Mutating a minibinder against a response regulator receiver domain

The target is a response regulator receiver domain-containing protein from Alphaproteobacteria, possibly just one domain of it. Its site is a mostly helical surface with an adjoining loop.

Target sequence: MPVTRKISIVDDDDSMRTSLMDLVRALGYDARGFASAEDFLAHGDAESFACMITDIQMPGMSGIDLKEHLTAQQCSLPVIMITARLEPGLEEKAFASGAMCFLKKPIESEILVGCLERALKS

Starting minibinder, 63 residues: MASAREFLRRYGRFVARGGSPEEIEALLRELAREAEGNPDGERLLRFLRRQYRYVERARRRRQ

Modelled complex:
């Protein structure tokens, strides 16, 4: 593959963000981390990424808010959402926003890899 | 080392069937040996160790 595809990692937890960047790089992709949804949007280059992995429950904009914002901007970036805590209706809201996958922490890595493969084959 | 995907599948199966902390630690040691000198393997090891610490911290709070 002549071009390494780049994955966006959006998570306010420094340890989790670094951990996900390590995983993505071990799988052969490039990774760029953002500490908030707002930081991702300020970067202004969402279409340069092949996929985004975002936490849902972040200070400020949630991962669902972020996905909805991207959809309103006509950005078709595939989004994988992760959450530390399940709440009633959260999974339904995530998929209604157009998320490709919804995962609970601690992350089941085989499920995340399958999600990435689906997102990147398009 | 086997591919990163194969190690992730092995780890996931151990966790899914409720593998003991001792079994998970043994698997992580096996990965560490296979990853020696391999940057992708070392990244995978860092990821799995961070996930494992998160799980173990939660388990200890319940005990």
């Amino acid at each position: 593959m002549p071009v390494t595809r780049k994955i966006s990692i959006v998570d306010d937890d420094d340890s989790m963000r670094t951990s996900l960047m390590d995983l993505v790089r071990a799988l052969g992709y490039d990774a760029r981390g953002f500490a908030s949804a707002e930081d991702f949007l300020a970067h202004g280059d969402a279409e340069s990424f092949a996929c985004m992995i975002t936490d849902i429950q972040m200070p400020g904009m949630s991962g669902i808010d972020l996905k909805e914002h991207l959809t309103a901007q006509q950005c078709s970036l595939p989004v994988i959402m992760i959450t530390a805590r399940l709440e009633p209706g959260l999974e339904e809201k995530a998929f209604a926003s157009g998320a490709m996958c919804f995962l609970k922490k601690p992350i089941e890595s085989e499920i995340l890899v399958g999600c990435l493969e689906r997102a990147l084959k398009s | 080392m086997a591919s990163a995907r194969e190690f992730l599948r092995r780890y996931g199966r151990f966790v899914a069937r409720g593998g003991s902390p001792e079994e998970i630690e043994a698997l992580l040691r096996e990965l560490a040996r296979e990853a020696e000198g391999n940057p992708d393997g070392e990244r995978l090891l860092r990821f799995l160790r961070r996930q494992y610490r998160y799980v173990e911290r939660a388990r200890r709070r319940r005990q």

At the start, binder helix 3 runs past the target's Met16, Ser19, Asp22, Leu23 and Ala26 and reaches its loop at Pro106 and Ile107. Binder helix 1 meets the target's Leu23, Ser109, Val113 and Glu117.

Every structure and outcome here comes from computation rather than measurement. Each variant is made from, and compared with, the best design so far, called the parent.

1. Are R5V and R46K together a help, a hindrance, or neither for binding? A predicted hindrance, so the parent stays. The binder's Arg5, on helix 1, forms a salt bridge with target Glu117, and its Arg46, on helix 3, forms one with target Asp22. Valine gives up the charge, while lysine keeps it with a different reach. The variant cannot be placed reliably on the target, and either mutation could be responsible.

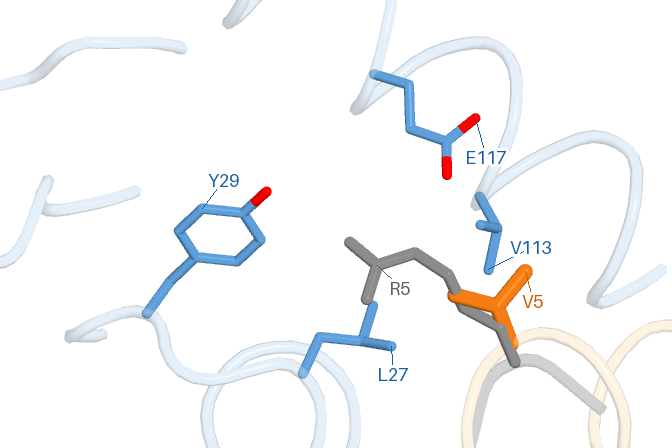
R5V is shown near target Val113 and Glu117, with the old side chain gray, the new one orange and target residues blue. In every panel, a dashed line is a polar contact in that particular model; only those that persist from model to model count as bonds in the text.

2. Is F47N with R50V likely to hurt the interaction? Yes, predicted binding falls sharply. On the parent's helix 3, Phe47 lies against target Ser19 and Leu23, and Arg50 pairs with target Asp22. No dependable complex emerges, plausibly because a hydrophobic ring and a salt bridge disappear at once.

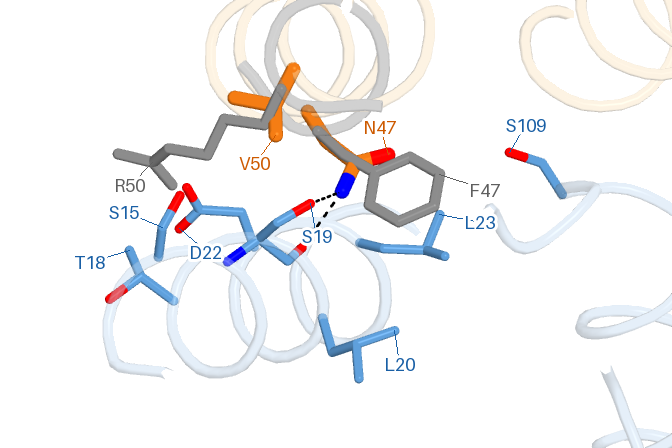
F47N and R50V are shown near target Ser19, Asp22 and Leu23.

3. In what direction, if any, would L8W, D40F and R43D move binding? Far downward, by prediction. In the parent, Leu8 touches target Leu23 and Ser109, Asp40 touches target Ala26, and Arg43 lies along target Asp22, Arg25 and Ala26. The new contacts are uncertain, but the large rings may crowd the interface, and the added aspartate may repel target Asp22.

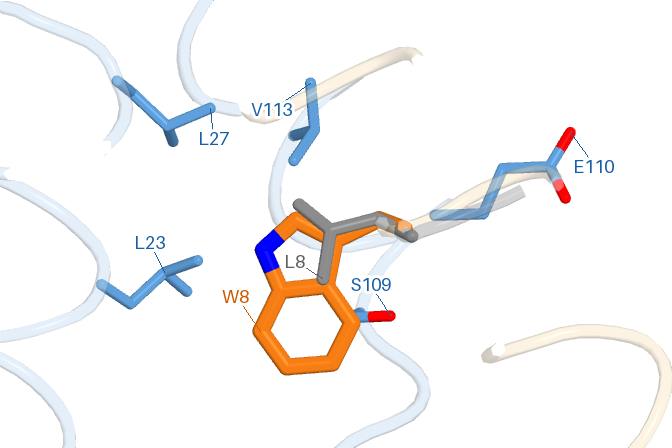
L8W is overlaid on the parent's pose near target Leu23, Ser109 and Val113.

4. What is the verdict on Y11L, F47L and Q63R: help, hindrance, or neither? A large predicted hindrance. Of these binder residues, only Phe47 has steady target contacts, and leucine may cover target Ser19 and Leu23 less fully than the ring. The variant has no trustworthy placement, however, and effects from the other mutations cannot be excluded.

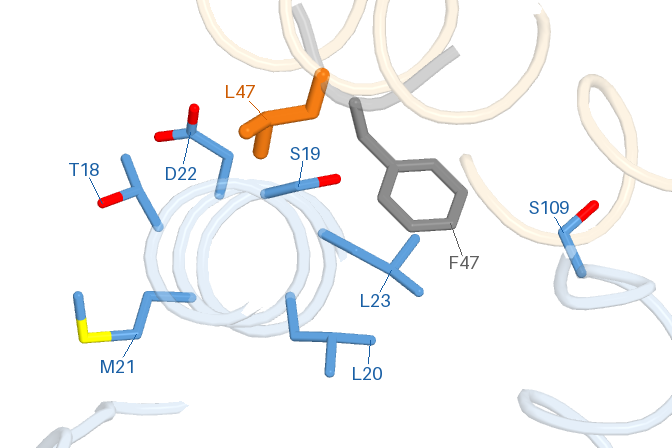
F47L is overlaid on the parent's pose near target Ser19, Leu20 and Leu23.

5. Would F47W with Y54E harm the interaction? No, it should help greatly according to the prediction, and this variant becomes the parent. Binder Trp47 keeps phenylalanine's contacts with target Ser19 and Leu23, adds the target's Met16, Leu20, Ile107 and Leu112, and hydrogen-bonds to its Ser109. The larger indole appears to fill a hydrophobic pocket while offering an NH to a polar neighbor. Farther along helix 3, Glu54 keeps tyrosine's contact with target Pro106 but loses target Lys105. Tryptophan is the likelier source of the gain, though the pair is not separated.

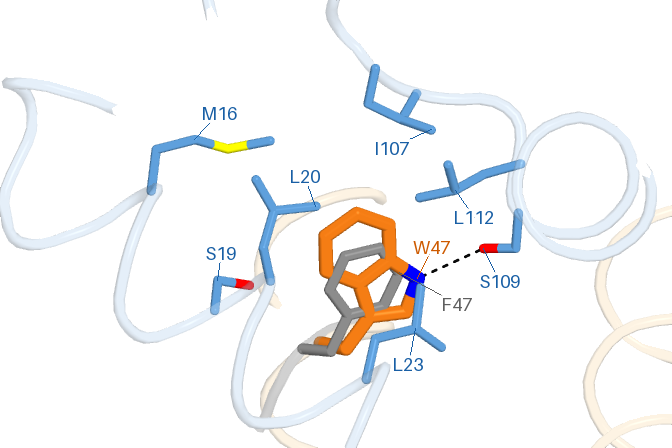
F47W is shown among target Met16, Leu20, Leu23, Ile107, Ser109 and Leu112.

6. Which way, if any, would R9Y, R46S and W47T shift binding? Steeply downward in the prediction. The parent's Arg9 only grazes target Glu110, but its Arg46 pairs with target Asp22 and its Trp47 occupies the pocket. Serine cannot make that salt bridge, and threonine is much smaller than indole, which may explain why no reliable bound arrangement appears.

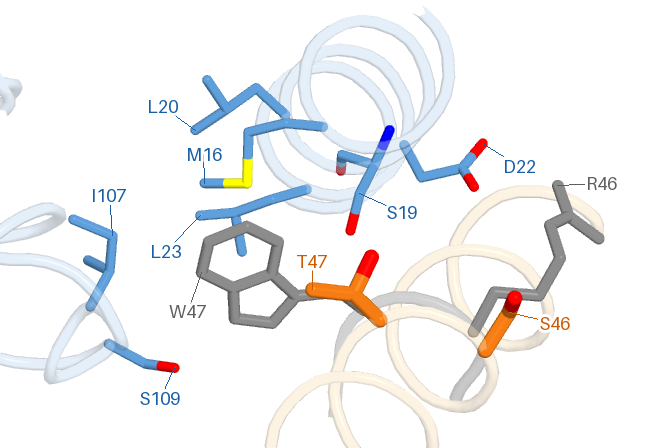
W47T and R46S are overlaid on the parent's pose near target Met16, Asp22 and Leu23.

7. Do R5I and L8F help binding, hinder it, or do neither? They are predicted to hinder it greatly. On binder helix 1, Arg5 rests against target Leu27 and Val113 and pairs with target Glu117, whereas Ile5 merely brushes the latter two. Binder Phe8 keeps leucine's contact with target Ser109 and adds target Leu23 and Val113. The lost salt bridge may outweigh these additions, or the ring itself may fit poorly.

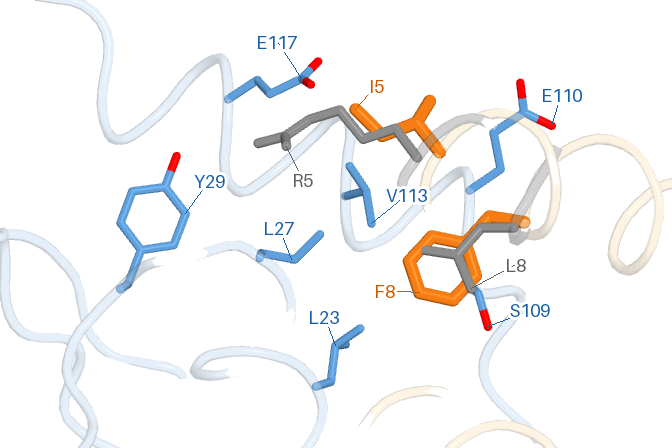
L8F and R5I are shown near target Leu23, Ser109, Val113 and Glu117.

8. Is L44V likely to weaken the interaction? No, predicted binding improves, and the mutation is kept. On binder helix 3, Leu44 grazes target Leu23 and Ala26, and Val44 grazes only the alanine. Elsewhere, binder Ala4 now meets target Ala26 and binder Leu8 regains target Leu23, although binder Arg50 no longer packs against target Ser15. The shorter side chain may let helix 1 settle closer.

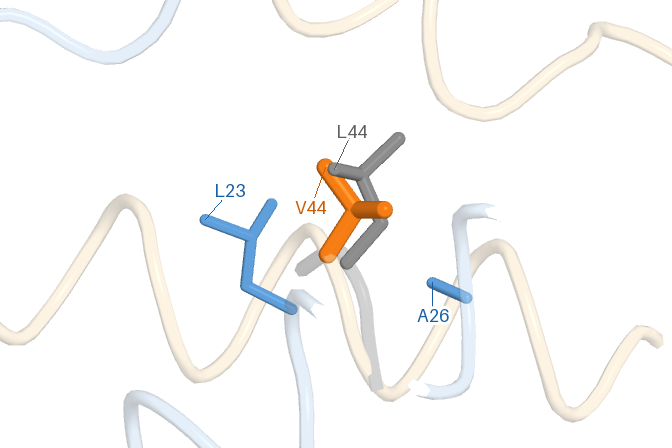
L44V is shown beside target Leu23 and Ala26.

9. In what direction, if any, would F7Y and R10Q move binding? Upward, as computed, and both are carried forward. Neither helix 1 position has a steady target contact before or after. Binder Arg43 picks up contact with target Ala26, but the contacts offer no direct explanation.

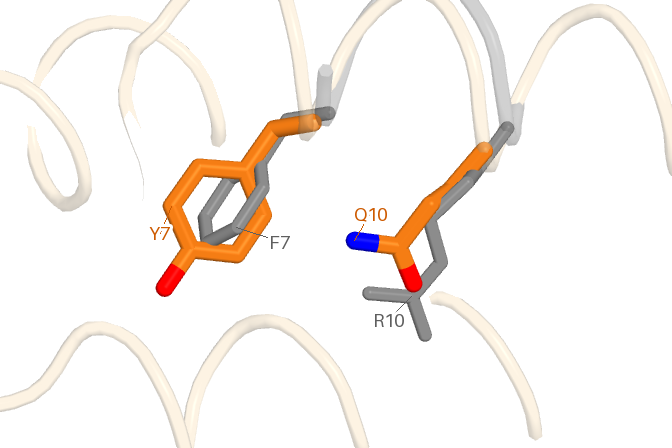
F7Y and R10Q are shown with no target residue close enough to draw.

10. Is A4I a help, a hindrance, or neither? A hindrance to predicted binding. Both side chains rest against target Ala26 from binder helix 1. Some contacts form elsewhere, but binder Arg5 loses target Leu27 and binder Trp47 loses target Met16. The extra bulk may nudge the binder out of its seat.

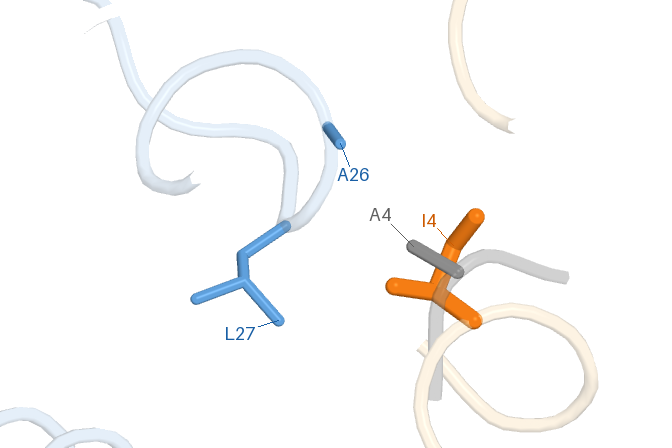
A4I is shown beside target Ala26 and Leu27.

11. Would L8Q with L48I hurt the interaction? Yes, it is predicted to hurt badly. The parent's Leu8 sits against target Leu23 and Ser109, while its Leu48, on helix 3, only skims that serine. Polar glutamine may suit the target's leucine poorly, and isoleucine's branching may disturb the binder's own packing. Without a reliable complex, both remain conjectures.

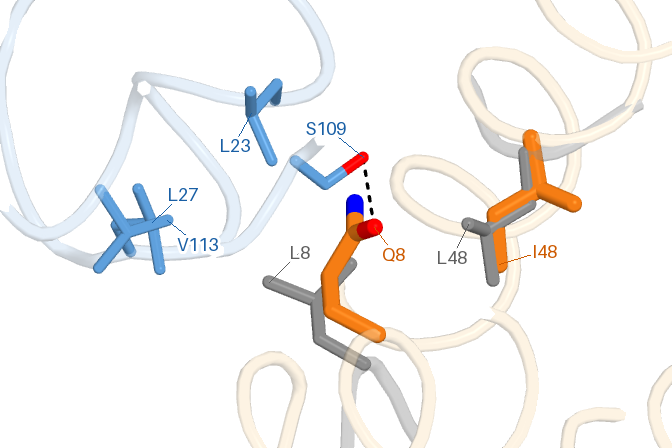
L8Q and L48I are shown near target Leu23, Leu27, Ser109 and Val113.

12. Where, if anywhere, would R43H take binding? Far downward, the prediction says. Binder Arg43 spans target Asp22, Arg25 and Ala26, whereas His43 reaches only the aspartate, and binder Leu8 also loses target Leu23. This single mutation suggests that arginine's length, and probably its positive charge beside an acid, matter here.

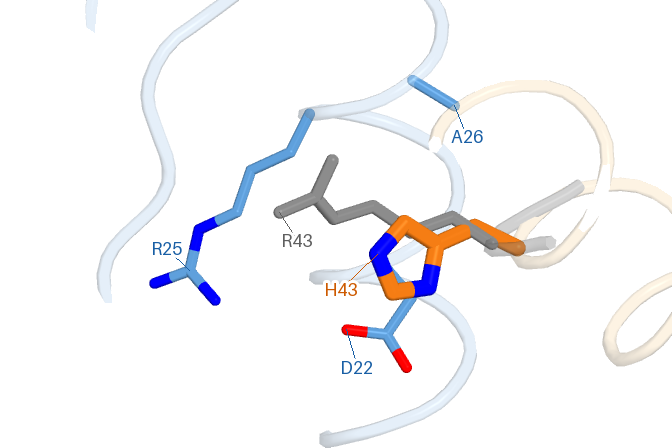
R43H is shown beside target Asp22, Arg25 and Ala26.

13. What is the verdict on E25R, D40N and R50H together? A help to predicted binding, making this the new parent. Binder position 25, on helix 2, has no steady target contact either way, and binder Asn40 touches target Ala26 as aspartate does. Binder His50 gives up arginine's salt bridge to target Asp13, but keeps the contacts with target Met16 and Ser19 and the hydrogen bond to target Ser15, against which it now also packs. The compact ring may fit better, or removing negative charge may suit a site bearing Asp22; no mutation can be credited alone.

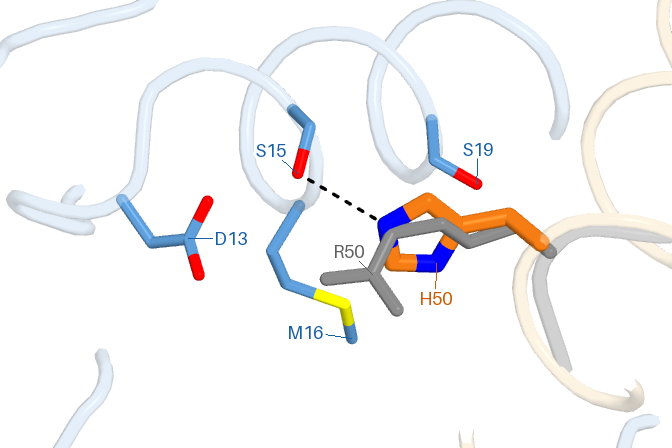
R50H is shown near target Asp13, Ser15, Met16 and Ser19.

14. Is A4I likely to hurt the interaction in this new parent? Yes, and the predicted loss is large. Binder Ile4 meets target Ala26 just as alanine does, and binder Arg46 adds packing against target Asp22. These contacts do not explain the drop, though limited room at position 4 is again plausible.

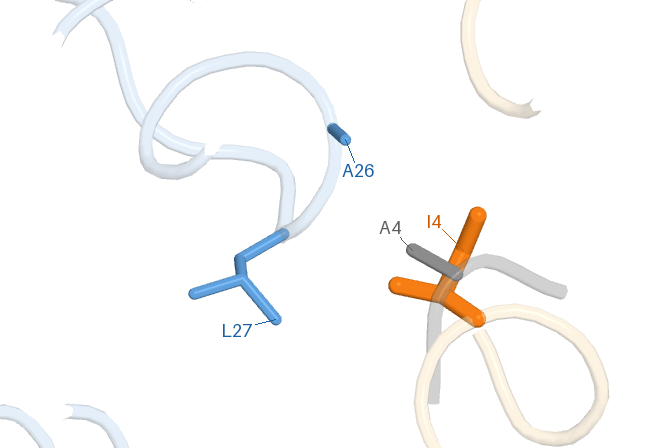
A4I is shown next to target Ala26 and Leu27.

15. In what direction, if any, would A4L, E36P and W47F move binding? Sharply downward, as modelled. Binder Leu4 loses alanine's contact with target Ala26, while binder loop position 36 still has no steady contact. Binder Phe47 gives up the target's Met16, Leu20 and Leu112 and the hydrogen bond to its Ser109. A less fully occupied pocket is a likely contributor, though the other mutations may share the cost.

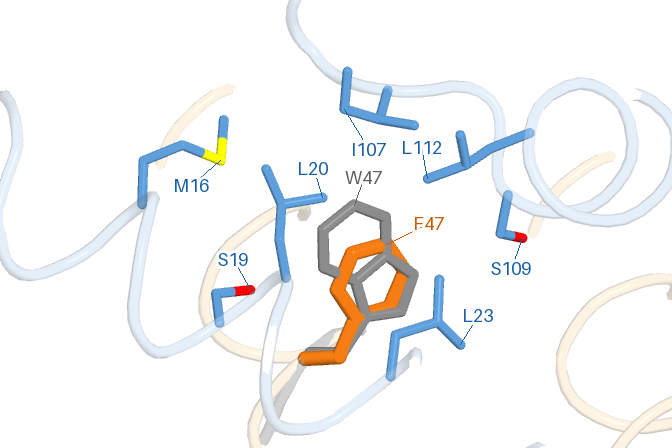
W47F is shown among target Met16, Leu20, Leu23, Ile107, Ser109 and Leu112.

16. Are A2L and P39R a help, a hindrance, or neither? Neither, really: predicted binding is about the same, and the parent stays. Binder position 2, in the opening loop, and position 39, on helix 3, hold no steady target contacts before or after, so the added bulk and charge apparently find no partner.

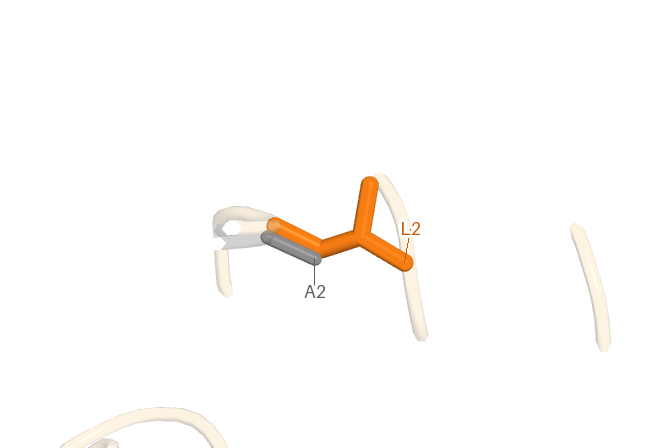
A2L is shown with no target residue near enough to draw.

17. Would A4I with R13A harm the interaction? Yes, predicted binding weakens. Where binder Ala4 sits against target Ala26, Ile4 only brushes it and target Leu27. Position 13 on binder helix 1 has no steady target contact in either form. The result agrees with the earlier A4I variants, although R13A's share is unknown.

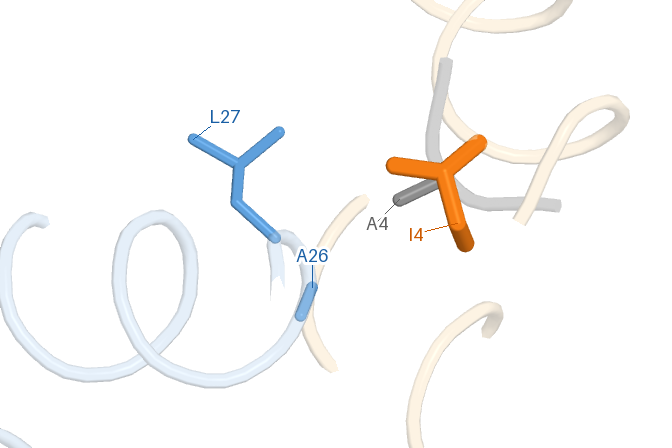
A4I is shown near target Ala26 and Leu27.

18. Which way, if any, would F14L move binding? Downward, by prediction. Neither side chain at this helix 1 position has a steady hold on the target, and the only change is added packing of binder Arg46 against target Asp22. The contacts leave the loss unexplained; perhaps the ring supports the binder's own fold.

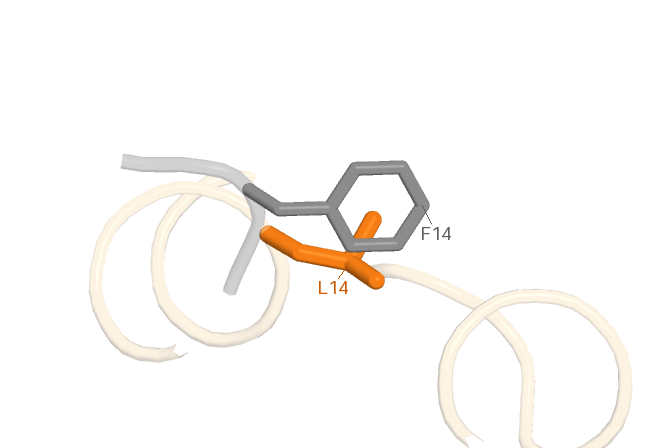
F14L is shown with no target residue within drawing range.

19. Does R61A help binding, hinder it, or do neither? Neither, as computed, so the parent is retained. This position, late in binder helix 3, makes no steady target contact as arginine or alanine, which probably explains the indifference.

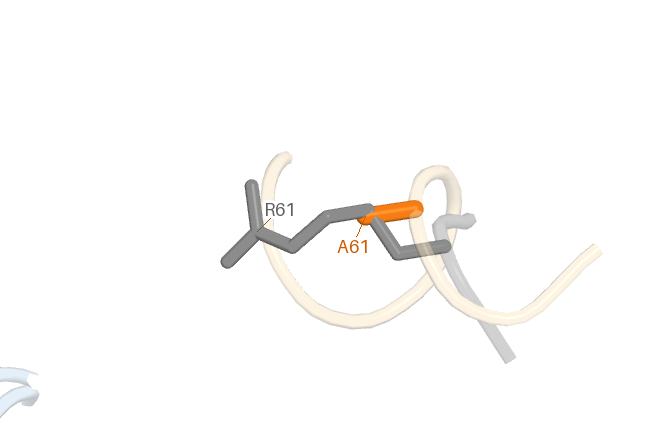
R61A is shown with no target residue close enough to draw.

The best design is variant 13, which carries F7Y, R10Q, E25R, D40N, L44V, F47W, R50H and Y54E. It is predicted to bind far better than the starting design, and its interface is modelled with confidence.

Final sequence: MASAREYLRQYGRFVARGGSPEEIRALLRELAREAEGNPNGERVLRWLRHQYREVERARRRRQ

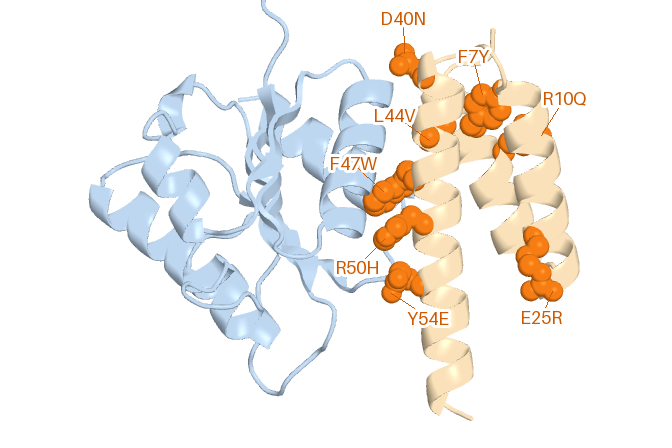
The whole final complex is shown with the target pale blue, the binder pale orange and side chains that differ from the start as orange spheres.

The predictions favor a binder centered on tryptophan at position 47, reaching the target's Met16, Leu20, Leu23, Ile107 and Leu112 and hydrogen-bonding to its Ser109. Along the same helix, they favor a long, positive Arg43 across target Asp22, Arg25 and Ala26, and valine over leucine at position 44. The best design also pairs Arg46 with target Asp22, hydrogen-bonds His50 to target Ser15 and Gln51 to the backbone of target Ile107, and rests Glu54 and Val55 on target Pro106. On binder helix 1, the favored pattern is a small Ala4 against target Ala26, a positive Arg5 for target Glu117, and a medium-sized, nonpolar Leu8, though the evidence for positions 5 and 8, as for 47, comes only from combined mutations.

The predictions argue against smaller side chains at binder position 47, extra bulk at 4, loss of the arginine at 5 or 43, and aromatic or polar replacements at 8. They also favor keeping binder Phe14 over leucine, even though it has no steady contact with the target.